The binder, an antibody Fv, covered a mostly helical surface of 2,4-dihydroxyhept-2-ene-1,7-dioic acid aldolase from Pseudomonadota. Charged and polar side chains lay there among aromatic and aliphatic ones, with smaller contributions from a loop and a strand. All structures and binding outcomes described here were computed by a predictive model, and none was measured.

Target sequence: MSLNATAHVPTDTPGRYIGRLCKHFAHKLPVSHDETSGRIEFDGGVCLLKAENQGLSLRVESAREETLERLKQVVASHFERFAWQEALQLDWQ

Starting design: VH: QVQLVQSGAEVKKPGASVKVSCKAFGYTLTHHEIHWVRQAPGQGLEWVGWINPDEGSINYAQKFQGRVTMTRDTSISTAYMELSRLRSDDTAVYYCARFEYLQLSLDIWGQGTMVTVSS VL: DIQMTQSPSSVSASVGDRVTIACRASESIKLALNWYQQRPGKAPQLLIYAISKLQSGVPSRFSGSGSGTDFTLTINSLQPEDFATYYCQQSGSTRRTFGGGTKLEIK

The two are predicted to dock like this:
């Protein structure tokens, strides 16, 4: 059974964040993306990105709770670094 | 083998500036942030800031805002940290370190550059 | 900035002893707690990341534990090469901070 967490960040530039996050991980992980969506395949889980609802939606999935919590932190750490000038933070639900 | 090699020791007077280099070997510089950490004699580690060498974005510790500048030259796989308006309490060993993004850690450290500020 | 408090600041121990070093964050850093070892005159080296995960090449006598704000480094059966200074460091915020360090000295 897969566990998940989601976050949504209002932004005028969701495609830019999708591109930056996916490019950042692409040199070590399987990644696919376009201007409105992205998929990053981590060991033991996945992160999905989508430009929707006037912003960026993120979803992490894993079969293990420990792995899910680690993916949430890795993804949020990198997103918040890219978004620090806009002071955007992820709130996982 | 992966390593970071830093420029040599510097002696400066108060009010001067120093620029320390950090050259990356065995990996692609733009794939990892470079963090700078200093250590005054007999003291602990103090984080100075980071640079993303791919796009040039930076984040500095509040204490160093306005005095530190981090740059890079990707054509020679080198990151730089410049500290201006030096004071005697800036005397320290300055380290560069590679950020490992899956670990959220500093996995490879340079050998350190001693910067001495004295009148 | 997130404050990291390490204790004790120094500890004397003998080869073969078990030593425990504590680290406390001023707010939750979740899983983003790292430990570094620094031998005299050398650069720091990564020992443990994500609270409890050993870096490649680190002996199994090192272990990390904790959660949220309270973390522990344990060294079981100290060896001569373990006498060094240990630092915790948080990666829970964009601005990193280190603990004040714990110097482990031979008794």
């Amino acid at each position: 059974m897969s566990l998940n967490a989601t976050a949504h960040v209002p932004t005028d530039t969701p495609g830019r964040y999708i591109g930056r996050l996916c490019k950042h991980f692409a040199h070590k992980l399987p990644v696919s993306h376009d201007e409105t969506s992205g998929r990053i395949e981590f060991d033991g889980g996945v992160c999905l990105l989508k430009a929707e609802n006037q912003g960026l939606s993120l979803r992490v999935e894993s079969a293990r709770e420990e792995t899910l919590e680690r993916l949430k932190q890795v993804v949020a750490s990198h997103f918040e670094r890219f978004a620090w000038q806009e002071a955007l933070q992820l709130d996982w639900q | 083998q992966v390593q970071l090699v830093q420029s040599g020791a510097e002696v400066k007077k108060p009010g001067a500036s120093v620029k320390v280099s950090c050259k990356a070997f065995g990996y692609t510089l733009t794939h990892h942030e470079i963090h700078w950490v200093r250590q005054a004699p007999g003291q602990g580690l103090e984080w100075v800031g980071w640079i993303n060498p791919d796009e040039g974005s930076i984040n500095y510790a509040q204490k160093f805002q306005g005095r530190v500048t981090m740059t890079r030259d990707t054509s020679i796989s080198t990151a730089y940290m410049e500290l201006s308006r030096l004071r005697s309490d800036d005397t320290a060993v300055y380290y560069c370190a590679r950020f490992e993004y899956l670990q959220l850690s500093l996995d490879i450290w340079g050998q350190g550059t001693m910067v001495t500020v004295s009148s | 900035d997130i404050q990291m408090t390490q204790s004790p600041s120094s500890v004397s121990a003998s080869v073969g002893d078990r030593v425990t070093i504590a680290c406390r964050a001023s707010e939750s850093i979740k899983l983003a707690l790292n430990w570094y070892q620094q031998r005299p005159g050398k650069a720091p080296q990564l020992l443990i990341y994500a609270i409890s995960k050993l870096q490649s090449g680190v002996p199994s006598r090192f272990s990390g534990s904790g959660s949220g704000t309270d973390f522990t480094l344990t060294i079981n059966s100290l060896q001569p090469e373990d006498f060094a200074t240990y630092y915790c460091q948080q990666s829970g915020s964009t601005r990193r901070t280190f603990g004040g360090g714990t110097k482990l000295e031979i008794k």

Binder residues carry the prefix H: (heavy chain) or L: (light chain), and target residues have none. Numbering is sequential along each chain. Each round was compared with the working design, the best variant up to that point.

## Round 1

H:L102Q, in CDR-H3, was predicted to bind much more weakly and was dropped. H:Leu102 had rested against Phe25, Leu29 and Phe42, with a backbone hydrogen bond to Arg70. The glutamine variant could not be placed reliably on the target, probably because a polar amide suited this hydrophobic patch poorly.

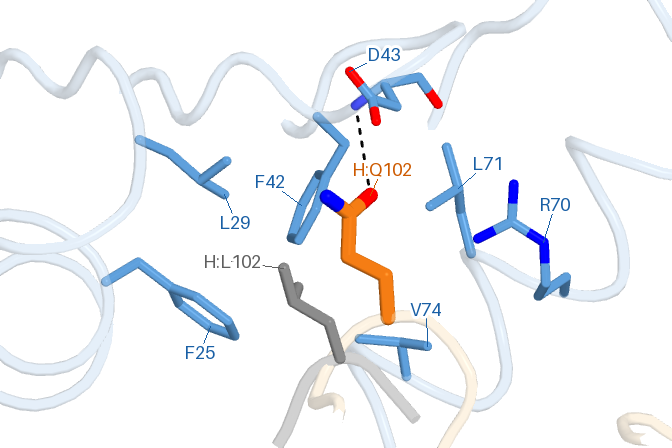
H:L102Q, with the old side chain in gray, the new one in orange and target residues, including Phe25, Leu29 and Phe42, in blue. These views use one predicted model apiece and draw its polar contacts as dashes; the description keeps to bonds found in a majority of the models.

## Round 2

H:Y101G was predicted to stabilize the complex greatly and entered the working design. The CDR-H3 tyrosine had contacted His24, Phe25, Lys28 and His78, whereas glycine only grazed Val74 and His78. Elsewhere, H:Asn59 reached Trp84. Losing contacts would not itself explain the gain, but glycine may have relieved crowding or backbone strain in the loop.

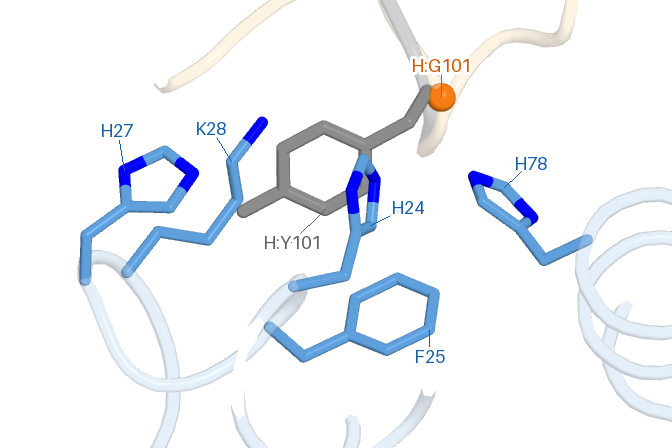
H:Y101G beside His24, Phe25, Lys28 and His78.

## Round 3

With L:T94L in CDR-L3, the Fv was predicted to bind more tightly, and the mutation was kept. Threonine had touched only Arg81, while leucine also reached Trp84, whose indole ring plausibly offered a good surface for the longer, nonpolar side chain.

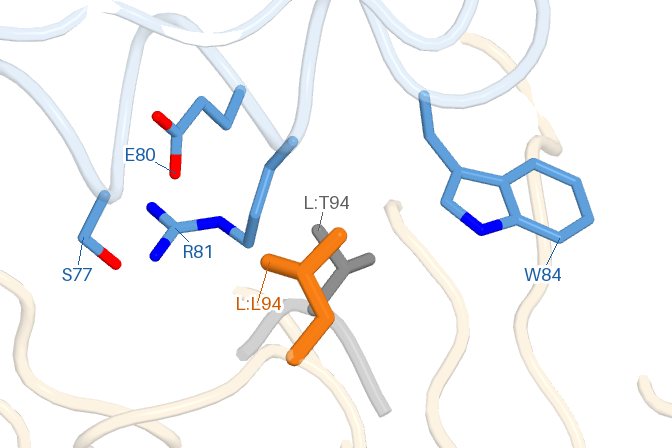
L:T94L with Arg81 and Trp84.

## Round 4

L:I29L/A32V, in CDR-L1, left predicted binding about the same and was not adopted. L:Val32 made fuller contact with Gln73 than alanine had, but L:Leu29 and L:Leu31 lacked the earlier backbone hydrogen bonds to that residue. New backbone bonds from H:Gln103 and L:Leu31 to Arg70 may have compensated.

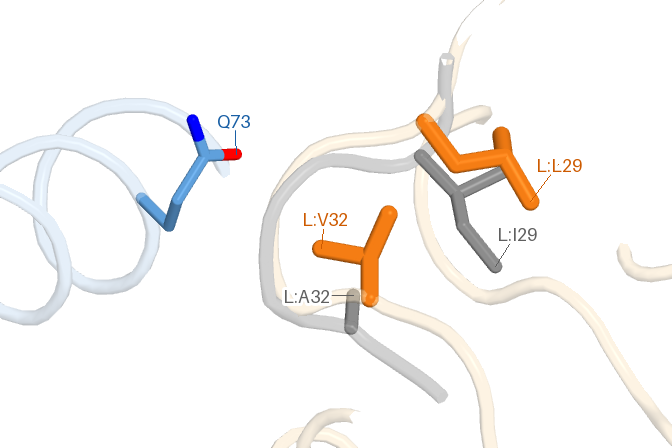
L:I29L/A32V around Gln73.

## Round 5

H:H31G/L:K30G was predicted to destabilize the complex and was set aside. H:His31 in CDR-H1 had leaned on His27, and L:Lys30 in CDR-L1 on Gln73. The glycines merely brushed His24 and Gln73, respectively. Although L:Ala32 gained a backbone bond to Gln73, lost packing or added flexibility at either site may have cost more.

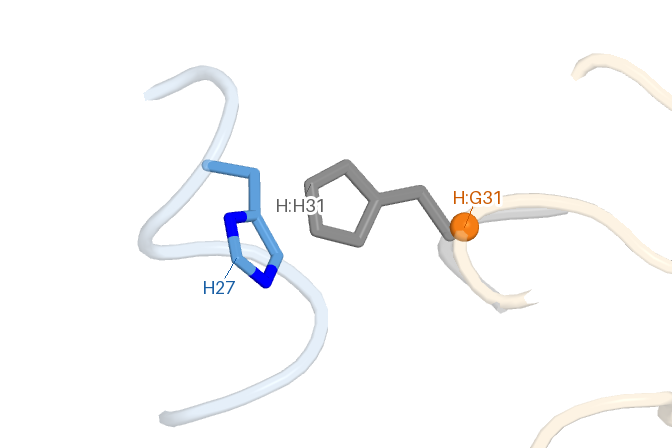
H:H31G next to His27.

## Round 6

H:N52Q, in CDR-H2, made little difference to predicted binding and was not retained. Asparagine had scarcely reached Phe82. The longer glutamine lay against it and hydrogen-bonded to Arg20 and the Arg81 backbone. H:Asp54 and H:Glu55 added contacts with Arg20, and H:Trp50 shifted from Arg81 to Trp84. These richer contacts did not account for the neutral result.

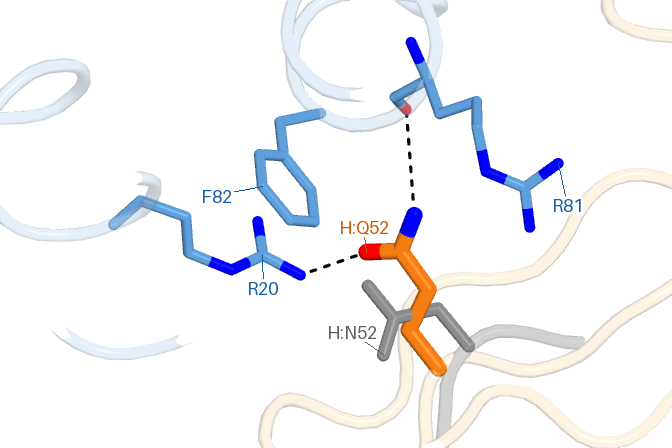
H:N52Q with Arg20, Arg81 and Phe82.

## Round 7

Weaker binding was predicted for H:H31F/G101L, so the working design stood. H:Phe31 contacted His27 as histidine had. H:Leu101 added packing against Phe25, Lys28 and His78, plus a backbone bond to His78. A penalty for bulk at this position would agree with round 2, but the two mutations were not separated.

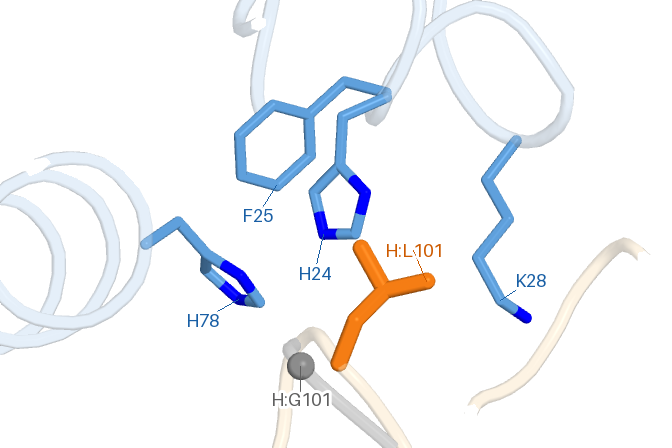
H:G101L among His24, Phe25, Lys28 and His78.

## Round 8

H:G101A/L:S91G was predicted to destabilize the complex severely and was discarded. H:Ala101 met His24 and His78 and formed a backbone bond to the latter, while neither serine nor glycine at the CDR-L3 site held a steady target contact. Among other shifts, L:Ile29 and L:Lys30 lost contacts with Gln73, and H:Glu33 stopped packing against Arg81. Either a restricted CDR-H3 backbone or a loosened CDR-L3 could have been responsible.

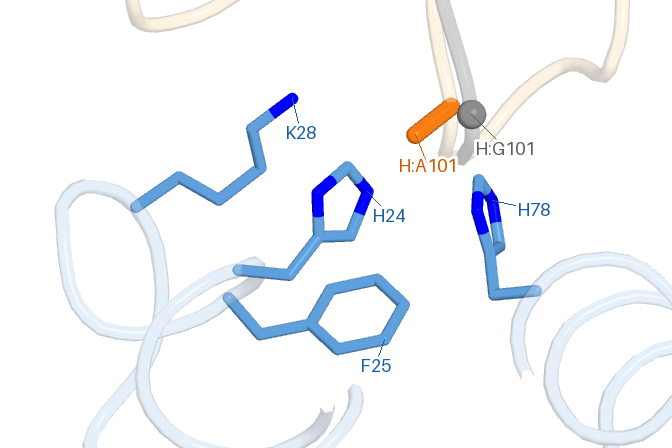
H:G101A near His24 and His78.

## Round 9

The H:L102M variant was predicted to bind more weakly, and leucine stayed. Methionine preserved contact with Phe25 and Phe42 but gave up Lys28, Leu29 and the backbone bond to Arg70. Together with round 1, this suggested that the patch favored leucine's branched shape as well as its hydrophobicity.

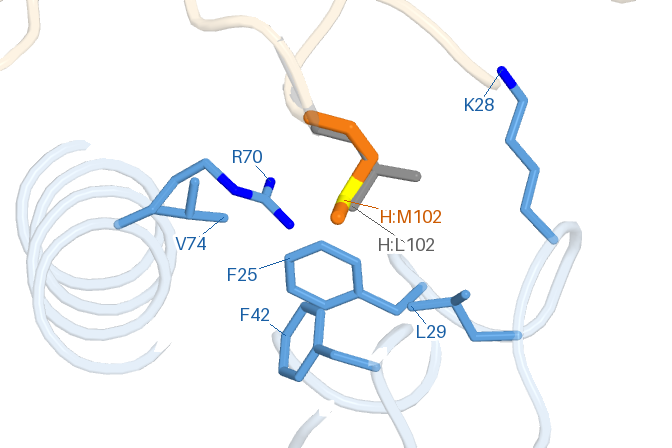
H:L102M with Phe25, Lys28, Leu29, Phe42 and Arg70.

## Round 10

Predicted binding was essentially unchanged by L:L31F, which was not carried forward. The CDR-L1 leucine had lain against Glu69 and Arg70, whereas phenylalanine lay against Glu66 and Glu69. The backbone bond to Gln73 persisted, so one surface contact had apparently been traded for a comparable one.

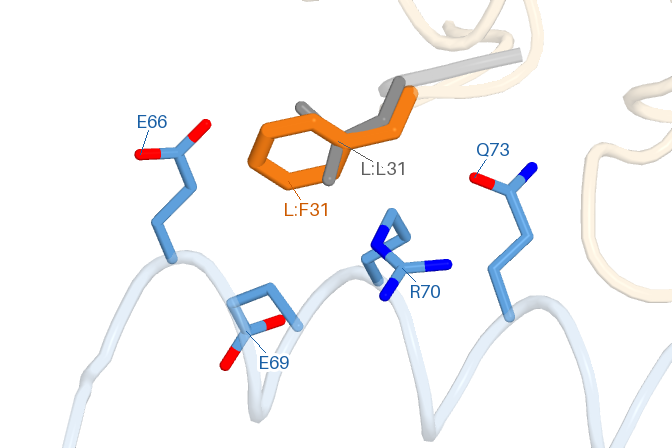
L:L31F alongside Glu66, Glu69, Arg70 and Gln73.

## Round 11

L:I29V/K30L was predicted to weaken binding and was rejected. L:Val29 kept the backbone bond to Gln73, L:Leu30 kept the packing against it, and L:Ala32 gained a backbone bond to the same residue. The contacts offered no explanation for the decline.

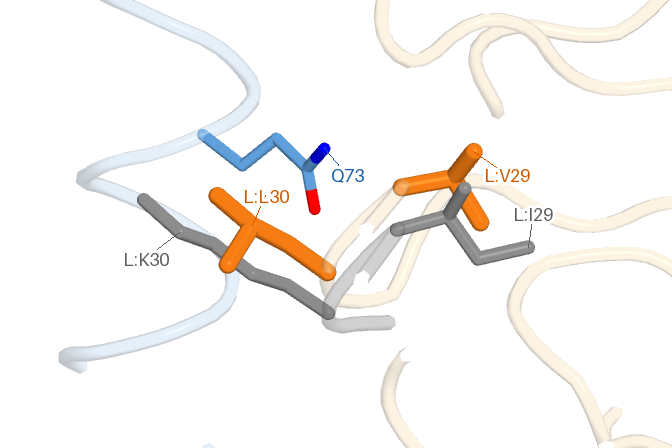
L:I29V/K30L beside Gln73.

## Round 12

L:A32S had no appreciable effect on predicted stability, and the working design kept alanine. Serine turned a marginal contact with Gln73 into a hydrogen bond, and the H:Gln103 backbone bonded to Arg70. However, L:Ile29 and L:Lys30 lost their contacts with Gln73, perhaps cancelling the benefit.

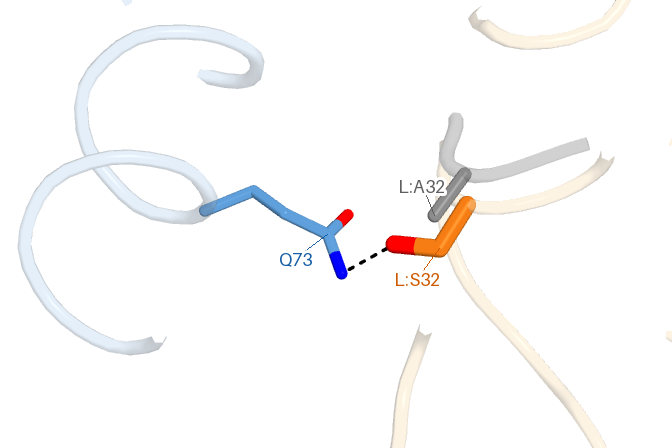
L:A32S next to Gln73.

## Round 13

H:S57L/N59Y, in CDR-H2, was predicted to bind more tightly and became the working design. Where serine had made no lasting contact, H:Leu57 reached Phe82, Trp84 and Gln85, while H:Tyr59 took over asparagine's contact with Trp84. H:Trp50 and the H:Ile58 backbone also engaged Trp84, and H:His35 hydrogen-bonded to Arg81. Fuller burial of the aromatic patch was a likely cause, though neither mutation was tested alone.

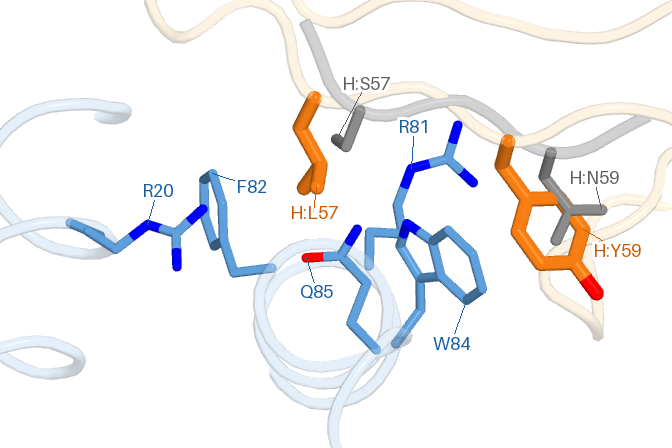
H:S57L/N59Y with Phe82, Trp84 and Gln85.

## Round 14

A less stable complex was predicted for H:L57F, so leucine was retained. Phenylalanine contacted Arg20 in place of Phe82, Trp84 and Gln85, and the contacts just gained by H:His35, H:Trp50 and H:Ile58 disappeared. The rigid ring may have been too large for the space that leucine occupied.

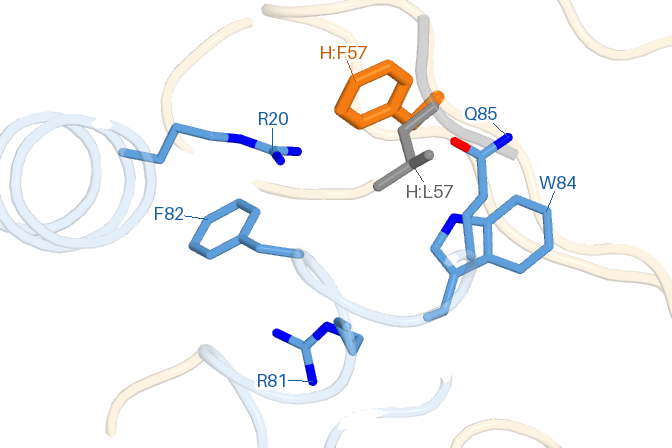
H:L57F with Arg20, Phe82, Trp84 and Gln85.

## Round 15

L:A32S/R96L was predicted to stabilize the complex, and both mutations were kept. L:Ser32 hydrogen-bonded to Gln73, replacing alanine's backbone bond. In CDR-L3, L:Arg96 had held a positive charge close to Arg81, which the neutral leucine only skimmed. H:Glu33 regained its packing against Arg81, and H:Glu55 met Phe82. Relief of charge repulsion was the likelier cause, since L:A32S alone had been neutral, albeit in an earlier working design.

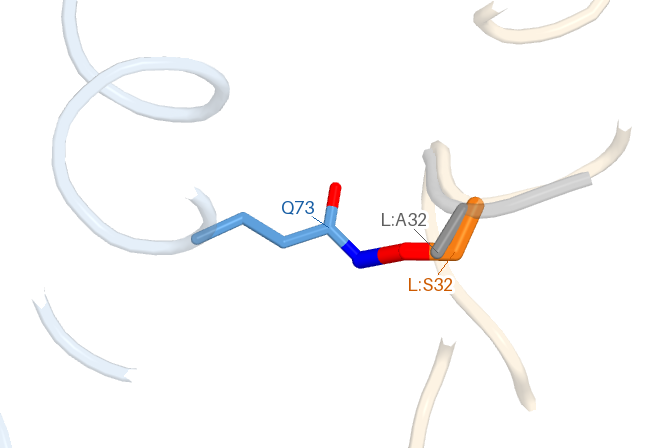
L:A32S shown with Gln73.

## Final design

The best design overall came from round 15 and carried H:S57L/N59Y/Y101G and L:A32S/T94L/R96L. It was predicted to bind much more tightly than the starting design, with a confidently modelled interface.

Final sequence: VH: QVQLVQSGAEVKKPGASVKVSCKAFGYTLTHHEIHWVRQAPGQGLEWVGWINPDEGLIYYAQKFQGRVTMTRDTSISTAYMELSRLRSDDTAVYYCARFEGLQLSLDIWGQGTMVTVSS VL: DIQMTQSPSSVSASVGDRVTIACRASESIKLSLNWYQQRPGKAPQLLIYAISKLQSGVPSRFSGSGSGTDFTLTINSLQPEDFATYYCQQSGSLRLTFGGGTKLEIK

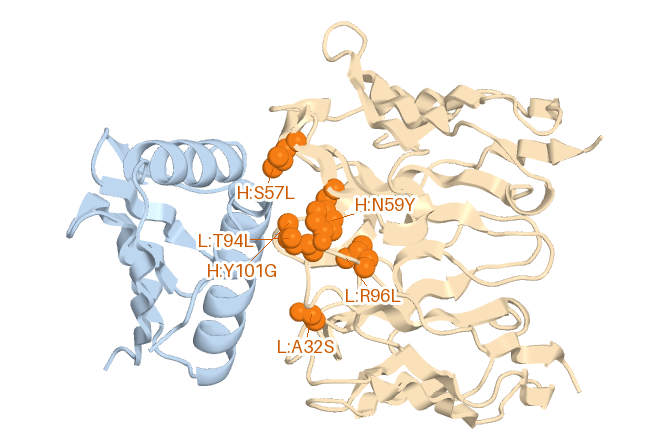
The whole final complex, with the target in pale blue, the binder in pale orange and side chains that differ from the start as orange spheres.

## What the predictions favored

The predictions favored nonpolar coverage of two patches. Phe25, Leu29 and Phe42 were best served by H:Leu102, with glycine preceding it. The patch at Phe82 and Trp84 accommodated aliphatic H:Leu57 and L:Leu94 alongside aromatic H:Trp50 and H:Tyr59.

Around these patches, acidic H:Glu33, H:Asp54, H:Glu55 and H:Glu100 paired with Arg81, Lys23, Arg20 and Lys28, respectively, although none of these pairs was varied. Gln73 took hydrogen bonds from CDR-L1 in several arrangements of similar predicted stability.

The predictions argued against glutamine or methionine in place of H:Leu102, a ring in place of H:Leu57 and bulk at H:Gly101. Less directly, they disfavored a positive charge near Arg81. Overall, they appeared to reward side chains of fitting shape and charge more than additional contacts alone.